Student: The target is a bacterial tyrosine specific protein phosphatases domain-containing protein.

Target sequence: MYRFAPASENETIVYGSARPEYNDEKVLQWIEFMQSQGIKRVCCLLTQKKLKKYSNLLDLYQKEFGLKKVCWAPIEDFNLIDSRLLIQNILPFLSEANRQNEKVLVHCSAGIGRTGQVLTAWLVYERGFTNQSAISTVMRIKRNPYEFIVTSAMKGQNPKTAIAQFNSILDDCRIFGENNR

Starting nanobody sequence: EVQLVESGGGVVQPGGSLRLSCAASGFTLDLFFMYWYRQAAGIERELIASISVRDIIGDVDSVKGRFTISRDNSENTMYLQMNSLRAEDTGLYYCARFDIDLSDDSKNSVKAELYWGQGTLVTVSS

In silico complex, binder last:
Amino acid sequence: MYRFAPASENETIVYGSARPEYNDEKVLQWIEFMQSQGIKRVCCLLTQKKLKKYSNLLDLYQKEFGLKKVCWAPIEDFNLIDSRLLIQNILPFLSEANRQNEKVLVHCSAGIGRTGQVLTAWLVYERGFTNQSAISTVMRIKRNPYEFIVTSAMKGQNPKTAIAQFNSILDDCRIFGENNR
Amino acid sequence: EVQLVESGGGVVQPGGSLRLSCAASGFTLDLFFMYWYRQAAGIERELIASISVRDIIGDVDSVKGRFTISRDNSENTMYLQMNSLRAEDTGLYYCARFDIDLSDDSKNSVKAELYWGQGTLVTVSS
Repeated sequence: MYRFAPASENETIVYGSARPEYNDEKVLQWIEFMQSQGIKRVCCLLTQKKLKKYSNLLDLYQKEFGLKKVCWAPIEDFNLIDSRLLIQNILPFLSEANRQNEKVLVHCSAGIGRTGQVLTAWLVYERGFTNQSAISTVMRIKRNPYEFIVTSAMKGQNPKTAIAQFNSILDDCRIFGENNR
Repeated sequence: EVQLVESGGGVVQPGGSLRLSCAASGFTLDLFFMYWYRQAAGIERELIASISVRDIIGDVDSVKGRFTISRDNSENTMYLQMNSLRAEDTGLYYCARFDIDLSDDSKNSVKAELYWGQGTLVTVSS
């Protein structure tokens, strides 16, 4: 249901999922589902273009969870995450949830690529995972942080270069996490 | 044993069509990112098309609209339909599987390699 799952088998704070359907009744059911799972905070990765397909998704999140409990950090579909957005916006938001012992949900459209990238970064940043163990962990939960490679291939980029870019972002997340403890 | 076997190459006139096949064995093809590359004489292999696990297609501008990548999971086979062929399309065509080495949970480095087939020759000549 929604591809809803924690970032790792032992993760108690950060969860990932797909988006709700483009339907007001389904959005309300989605919010009720998140609340039933104890979710207190939401990080939405949908672009403004995708959000316009909903009546008022972010407004509903803010109403039901609280203004400071919602992070909007848009990432284009099939794109590599911007390390600045990750380090300056997303990870601090997840870190606050972790400090308060409150469950936080991260979602994109499919719950596979962009969500996979964020959850991988979280495991490296806060949970002490190596890059390989974080990647393999999210892949066991049916997420694939490498979906962005399709877009990179359209630009003629070598797959090795694409892998190195994501690996470098994860290294930055680990260093950032170490420096802020 | 992992194998990729390309077939369907041959000699064709400009404007003609060919359909290449990449038969996979030793793994389930739809679980991997798969690629078609080509290599003209004296040049490095170049990427021409890719298909993701979720059937999202990437292709380069030089073949866009002329080549179509697809796969048949029941046959464990990937295809490249080539239309409106030109002399510059002549070359050795390879399918490739994208491999990521995640075998050692203790490491931060992540390496990727392509596992190659042996290639099938396409010659476009009048």

Tutor: All structures and binding changes here come from a computational model's assessment of each variant's interface, not from measurement.

Student: Numbering each chain sequentially, what happens if we change the binder's aspartate 104 to tyrosine and asparagine 108 to serine?

Tutor: Predicted affinity decreases. In the starting CDR3, the backbone of Asp104 hydrogen bonds to target Gln132, while Asn108 rests against target Thr130 and hydrogen bonds to Asn131 and Arg174. Serine may be too short to maintain that network, but the mutant cannot be placed reliably, and neither substitution can be blamed alone. The start remains our baseline.

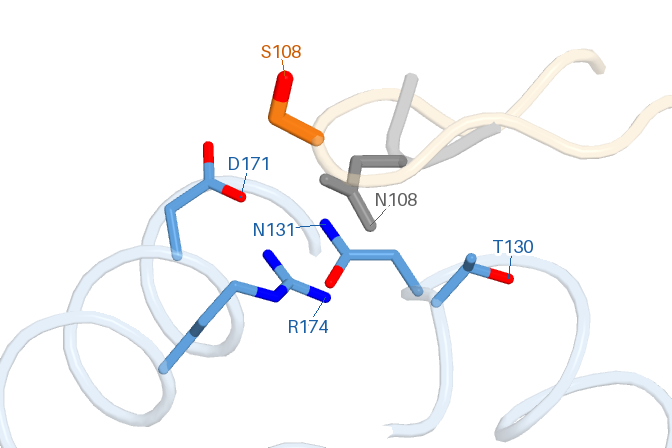
Asparagine 108 to serine, with the old side chain in gray, the new in orange, and target Thr130, Asn131, Asp171 and Arg174 in blue. Only one of the repeated predictions is pictured each time, with dashes for its possible hydrogen bonds; the text follows the consensus of the predictions, so the two can differ.

Student: What about leucine 102 to isoleucine?

Tutor: That is computed to be strongly unfavorable. This CDR3 leucine lies against Gln132, Ile135 and Ser136 on a target helix. Isoleucine is similarly hydrophobic but branches closer to the backbone, so it may fit poorly there, though its own contacts are uncertain.

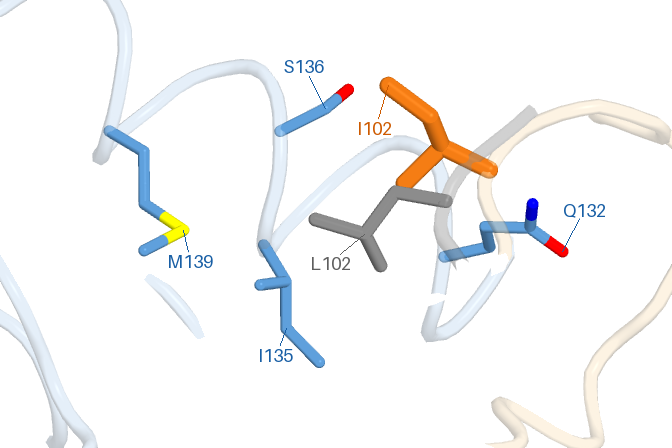
Leucine 102 to isoleucine, beside target Gln132, Ile135, Ser136 and Met139.

Student: And aspartate 104 to threonine?

Tutor: Predicted affinity falls sharply, and no dependable pose emerges. Binder Asp104 bonds to target Gln132 through its backbone, which threonine could do in principle. Perhaps the branched side chain favors a different CDR3 conformation.

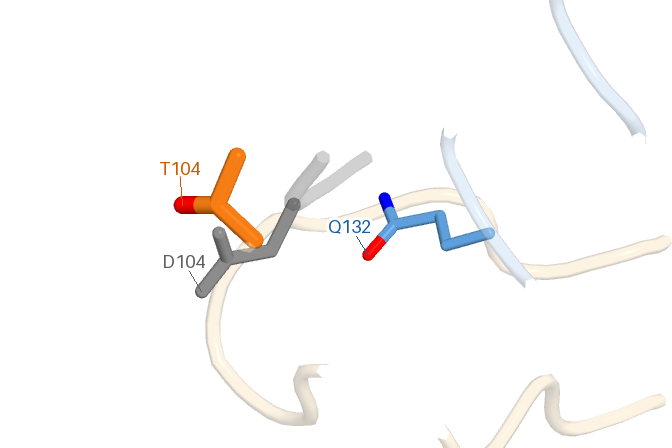
Aspartate 104 to threonine, near target Gln132.

Student: How does glutamate 113 to arginine fare?

Tutor: It is expected to hurt. Glu113 in CDR3 forms a salt bridge with target Lys160. The mutant's placement is unclear, but reversing the charge probably turns attraction into repulsion.

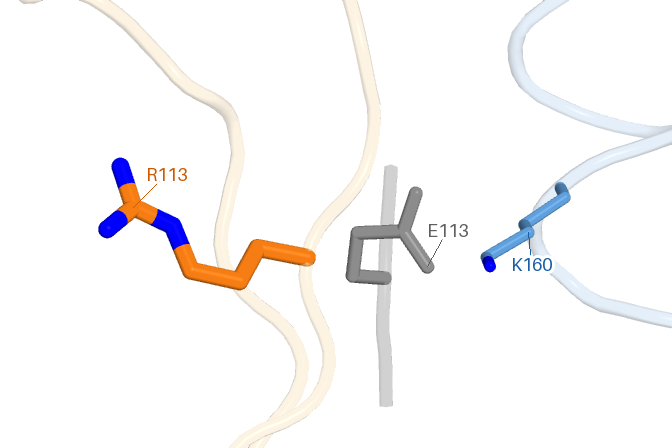
Glutamate 113 to arginine, with target Lys160.

Student: Suppose we combine phenylalanine 98 to tyrosine with serine 109 to threonine.

Tutor: This CDR3 pair lowers predicted affinity. Phe98 meets a nonpolar target patch of Ile149, Pro159 and Ile163, and the backbone of Ser109 bonds to target Gln132. Burying a hydroxyl in that patch could be costly, as could adding a branch at 109. The mutant has no trustworthy pose, and the two effects cannot be separated.

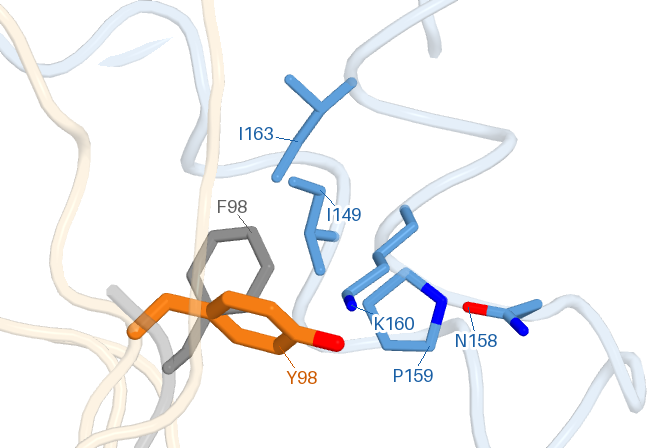
Phenylalanine 98 to tyrosine, among target Ile149, Pro159, Lys160 and Ile163.

Student: What does serine 103 to threonine do?

Tutor: It brings a large decrease in predicted affinity. Ser103 is another CDR3 residue whose backbone bonds to target Gln132. Threonine's contacts are unresolved, but the result echoes positions 102 and 104, suggesting that this stretch tolerates branching next to the backbone poorly.

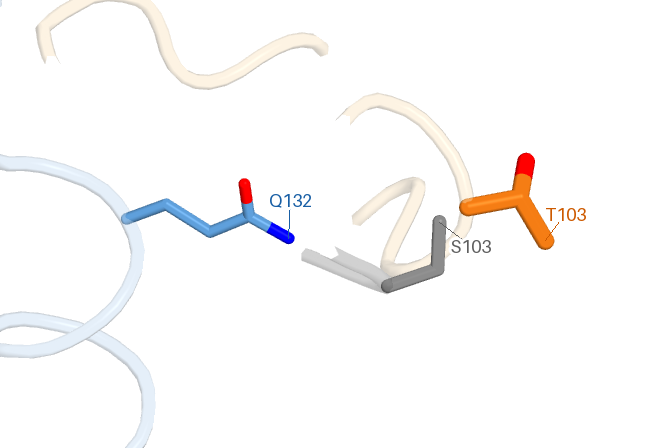
Serine 103 to threonine, near target Gln132.

Student: How about isoleucine 57 to phenylalanine with glycine 58 to serine?

Tutor: Together they are expected to hurt badly. Both original CDR2 residues graze target Val150, and Gly58 also brushes target Met154. Such light contacts do not explain the loss, and the mutant's position is uncertain. Added bulk or the loss of glycine's flexibility might distort the loop.

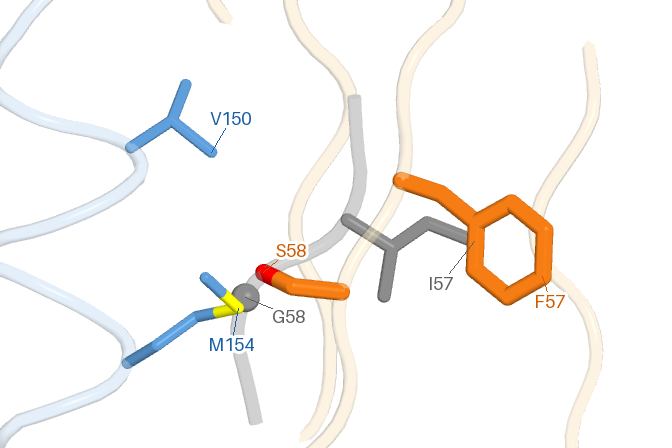
Isoleucine 57 to phenylalanine and glycine 58 to serine, beside target Val150 and Met154.

Student: And serine 52 to valine with aspartate 105 to leucine?

Tutor: Predicted affinity is essentially unchanged. In CDR2, Val52 settles against target Val150, which serine only skims. In CDR3, Leu105 keeps the backbone bond to target Thr130 and the contact with Ser133, and also reaches Gln132. Binder Arg54 trades target Ile112 for Phe78 and a salt bridge with Asp77, while framework Leu47 leaves target Ala153. Gains and losses may cancel, and the start stays as the baseline.

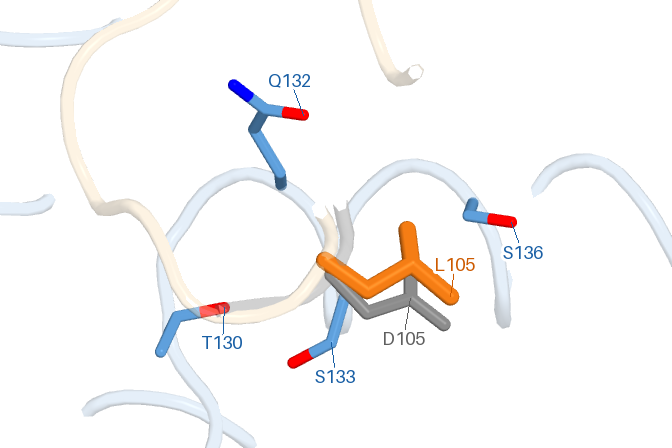
Aspartate 105 to leucine, with target Thr130, Gln132, Ser133 and Ser136.

Student: What happens with leucine 102 to glutamine?

Tutor: The substitution is computed to be very unfavorable. There is no reliable pose, but a polar amide presumably replaces leucine poorly against target Ile135. Taken with the isoleucine mutant, this suggests that both shape and hydrophobicity matter here.

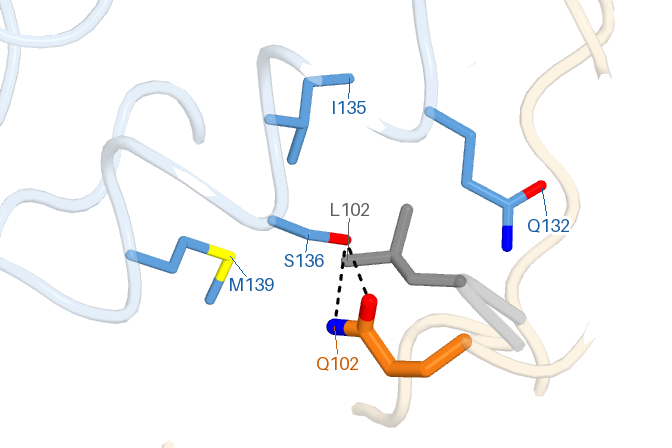
Leucine 102 to glutamine, beside target Gln132, Ile135, Ser136 and Met139.

Student: What if aspartate 59 to tyrosine accompanies leucine 102 to isoleucine?

Tutor: Predicted affinity drops steeply. Asp59 in CDR2 makes only glancing contact with target Met154, and the mutant's contacts cannot be read with confidence. Isoleucine at 102 causes a large predicted loss by itself, so we learn only that the tyrosine does not rescue it.

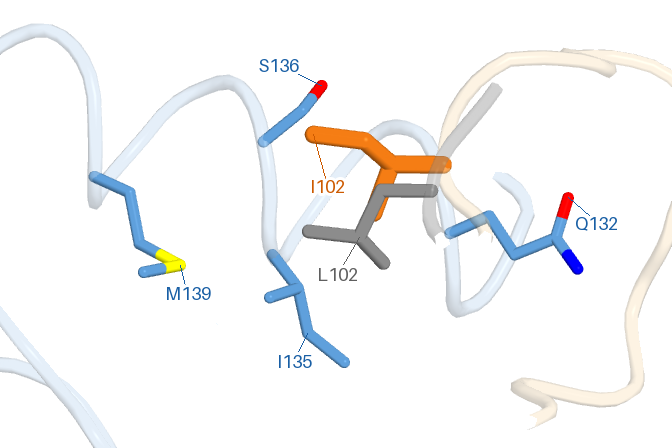
Leucine 102 to isoleucine in the double mutant, with target Gln132, Ile135, Ser136 and Met139.

Student: How does phenylalanine 98 to leucine fare?

Tutor: Predicted affinity increases greatly, and this mutant becomes the baseline. Leucine keeps contact with target Pro159 and Ile163 but gives up Ile149. Binder Phe33 in CDR1 now meets target Tyr146, and the backbones of binder Asn108 and Val110 bond to target Asn167. In exchange, binder Ser103 and Asp105 lose backbone bonds, and Leu102 leaves target Ser136. A smaller side chain that is still nonpolar may let the surrounding interface settle better, which tyrosine would not offer.

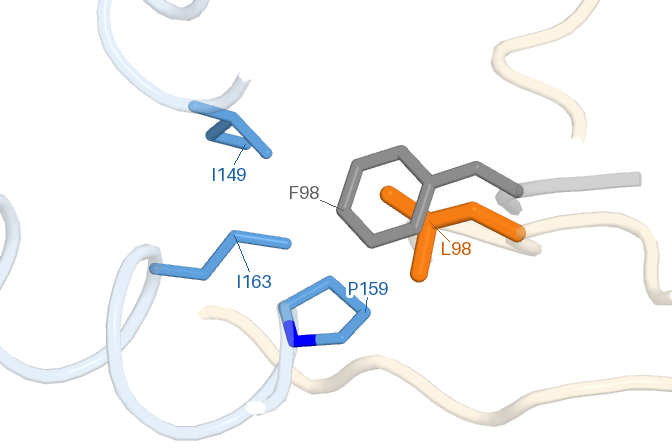
Phenylalanine 98 to leucine, with target Ile149, Pro159 and Ile163.

Student: From there, what about valine 53 to proline with aspartate 55 to glycine?

Tutor: The pair is expected to help, and both join the baseline. Neither original CDR2 residue touches the target consistently. Pro53 just reaches target Asn144, and Gly55 still has no lasting contact. Between them, however, Arg54 now lies against target Glu147. Proline's rigidity and glycine's freedom to turn may position that arginine, though neither substitution can be credited alone.

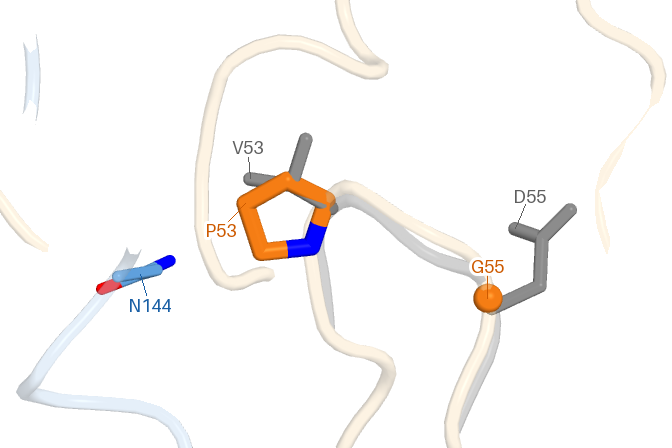
Valine 53 to proline and aspartate 55 to glycine, with target Asn144.

Student: And valine 110 to arginine?

Tutor: That is computed to be highly unfavorable. Val110 in CDR3 nestles among target Gln132, Ile163 and Asn167, with a backbone bond to Asn167, whereas arginine merely brushes Asn167. Binder Leu102 and Asp104 also lose their contacts with target Gln132, although Asp104 gains a hydrogen bond to target Thr130. The long, charged side chain probably cannot fit and displaces the loop.

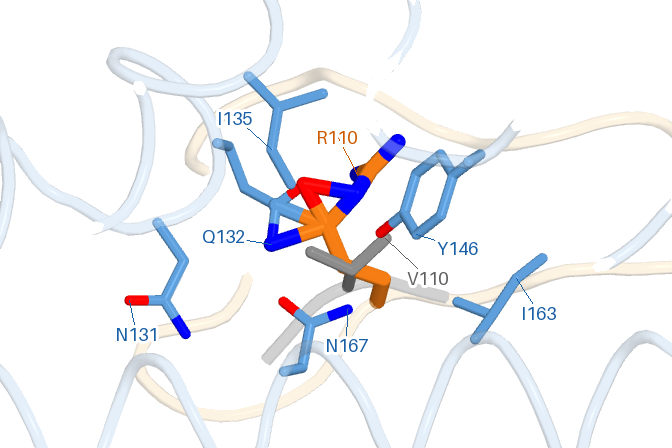
Valine 110 to arginine, among target Gln132, Ile135, Tyr146, Ile163 and Asn167.

Student: Suppose we pair phenylalanine 33 to tyrosine with asparagine 108 to glutamate.

Tutor: Predicted affinity goes down. Tyr33 stays against target Tyr146 and Ile149, adding hydrogen bonds to Asn144 and the backbones of Tyr146 and Glu147. Glu108 forms a salt bridge with target Arg174 but loses part of asparagine's network with Asn131 and Asn167. Binder Arg54 and Asp105 lose some packing too. The new polar bonds may not repay these losses, but each substitution's share is unknown, and neither is kept.

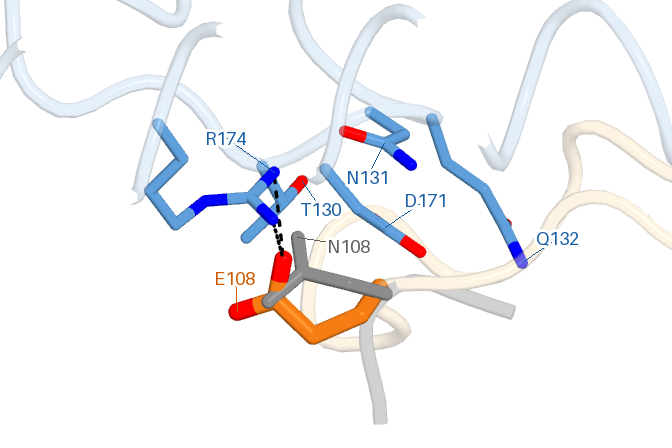
Asparagine 108 to glutamate, near target Thr130, Asn131, Gln132, Asp171 and Arg174.

Student: What does aspartate 105 to proline do?

Tutor: It is computed to be favorable and enters the baseline. Aspartate hydrogen bonds to target Thr130 and rests against Thr130 and Gln132, while proline holds Thr130 through its backbone alone. Binder Ser103 regains its backbone bond to target Gln132, and the backbone of binder Lys107 bonds to both target residues. Binder Val110 loses its Gln132 contact and its bond to Asn167. Since leucine at 105 is tolerated in a double mutant, the charge seems dispensable, and proline may steady a useful loop shape.

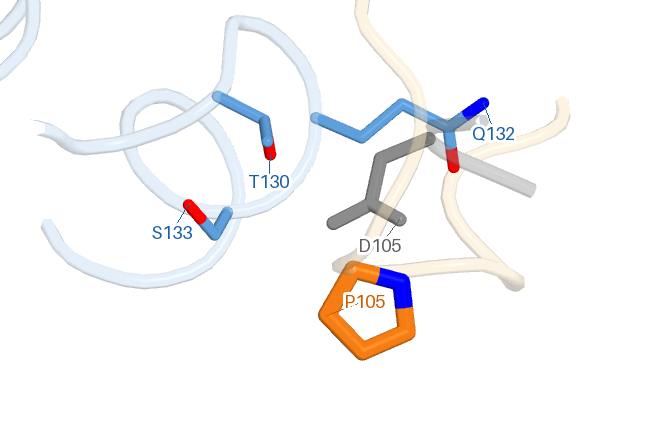
Aspartate 105 to proline, with the old binder overlaid on the new pose beside target Thr130, Gln132 and Ser133.

Student: How about valine 110 to alanine?

Tutor: It is expected to hurt severely. Valine sits against target Ile163 and Asn167, whereas alanine only grazes Gln132 and Ile163. The loop appears to slip: binder Leu102 exchanges target Gln132 and Ile135 for Met139, Pro105 engages target Ser136, and Ser103 loses its backbone bond. With arginine apparently too large and alanine too small, valine seems to anchor the loop by filling this space.

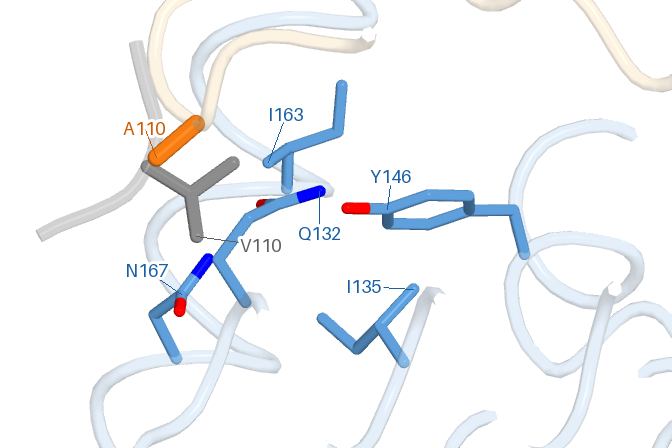
Valine 110 to alanine, among target Gln132, Ile135, Tyr146, Ile163 and Asn167.

Student: Which design ranks best overall?

Tutor: The one combining valine 53 to proline, aspartate 55 to glycine, phenylalanine 98 to leucine and aspartate 105 to proline. Its predicted affinity is far above the start's, and its interface is modelled with confidence.

Its sequence is: EVQLVESGGGVVQPGGSLRLSCAASGFTLDLFFMYWYRQAAGIERELIASISPRGIIGDVDSVKGRFTISRDNSENTMYLQMNSLRAEDTGLYYCARLDIDLSDPSKNSVKAELYWGQGTLVTVSS

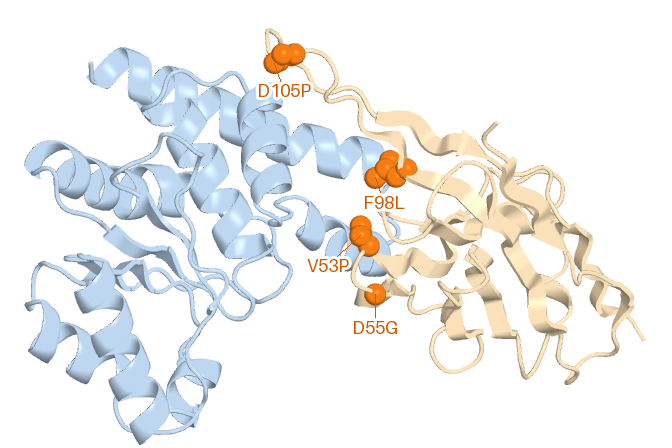
The whole final complex, with the target in pale blue, the binder in pale orange and side chains that differ from the start as orange spheres.

Student: So what does this target want from a binder?

Tutor: The predictions favor a CDR3 that presents its backbone to target Thr130 and Gln132, with serine at 103, aspartate at 104 and proline at 105. They also favor nonpolar side chains of fitting size: Leu98 on target Pro159, Ile100 on Tyr146 and Ile163, Leu102 on Ile135, and Val110 on Ile163. Binder Phe33 and Ile56 cover the surface around target Val150. Polar support comes from binder Asn108 with target Asn131 and Arg174, Glu113 with target Lys160, and Arg54, flanked by proline and glycine, with target Glu147.

On the binder, the predictions argue against branching next to the backbone at 102 through 104, a polar residue at 102, a much larger or smaller one at 110, and a positive charge at 113. Less certainly, because the substitutions come in pairs, they disfavor replacing Asn108 or adding bulk at 57, 58 or 98. Overall, they seem to reward fit and loop shape more than extra polar side-chain bonds.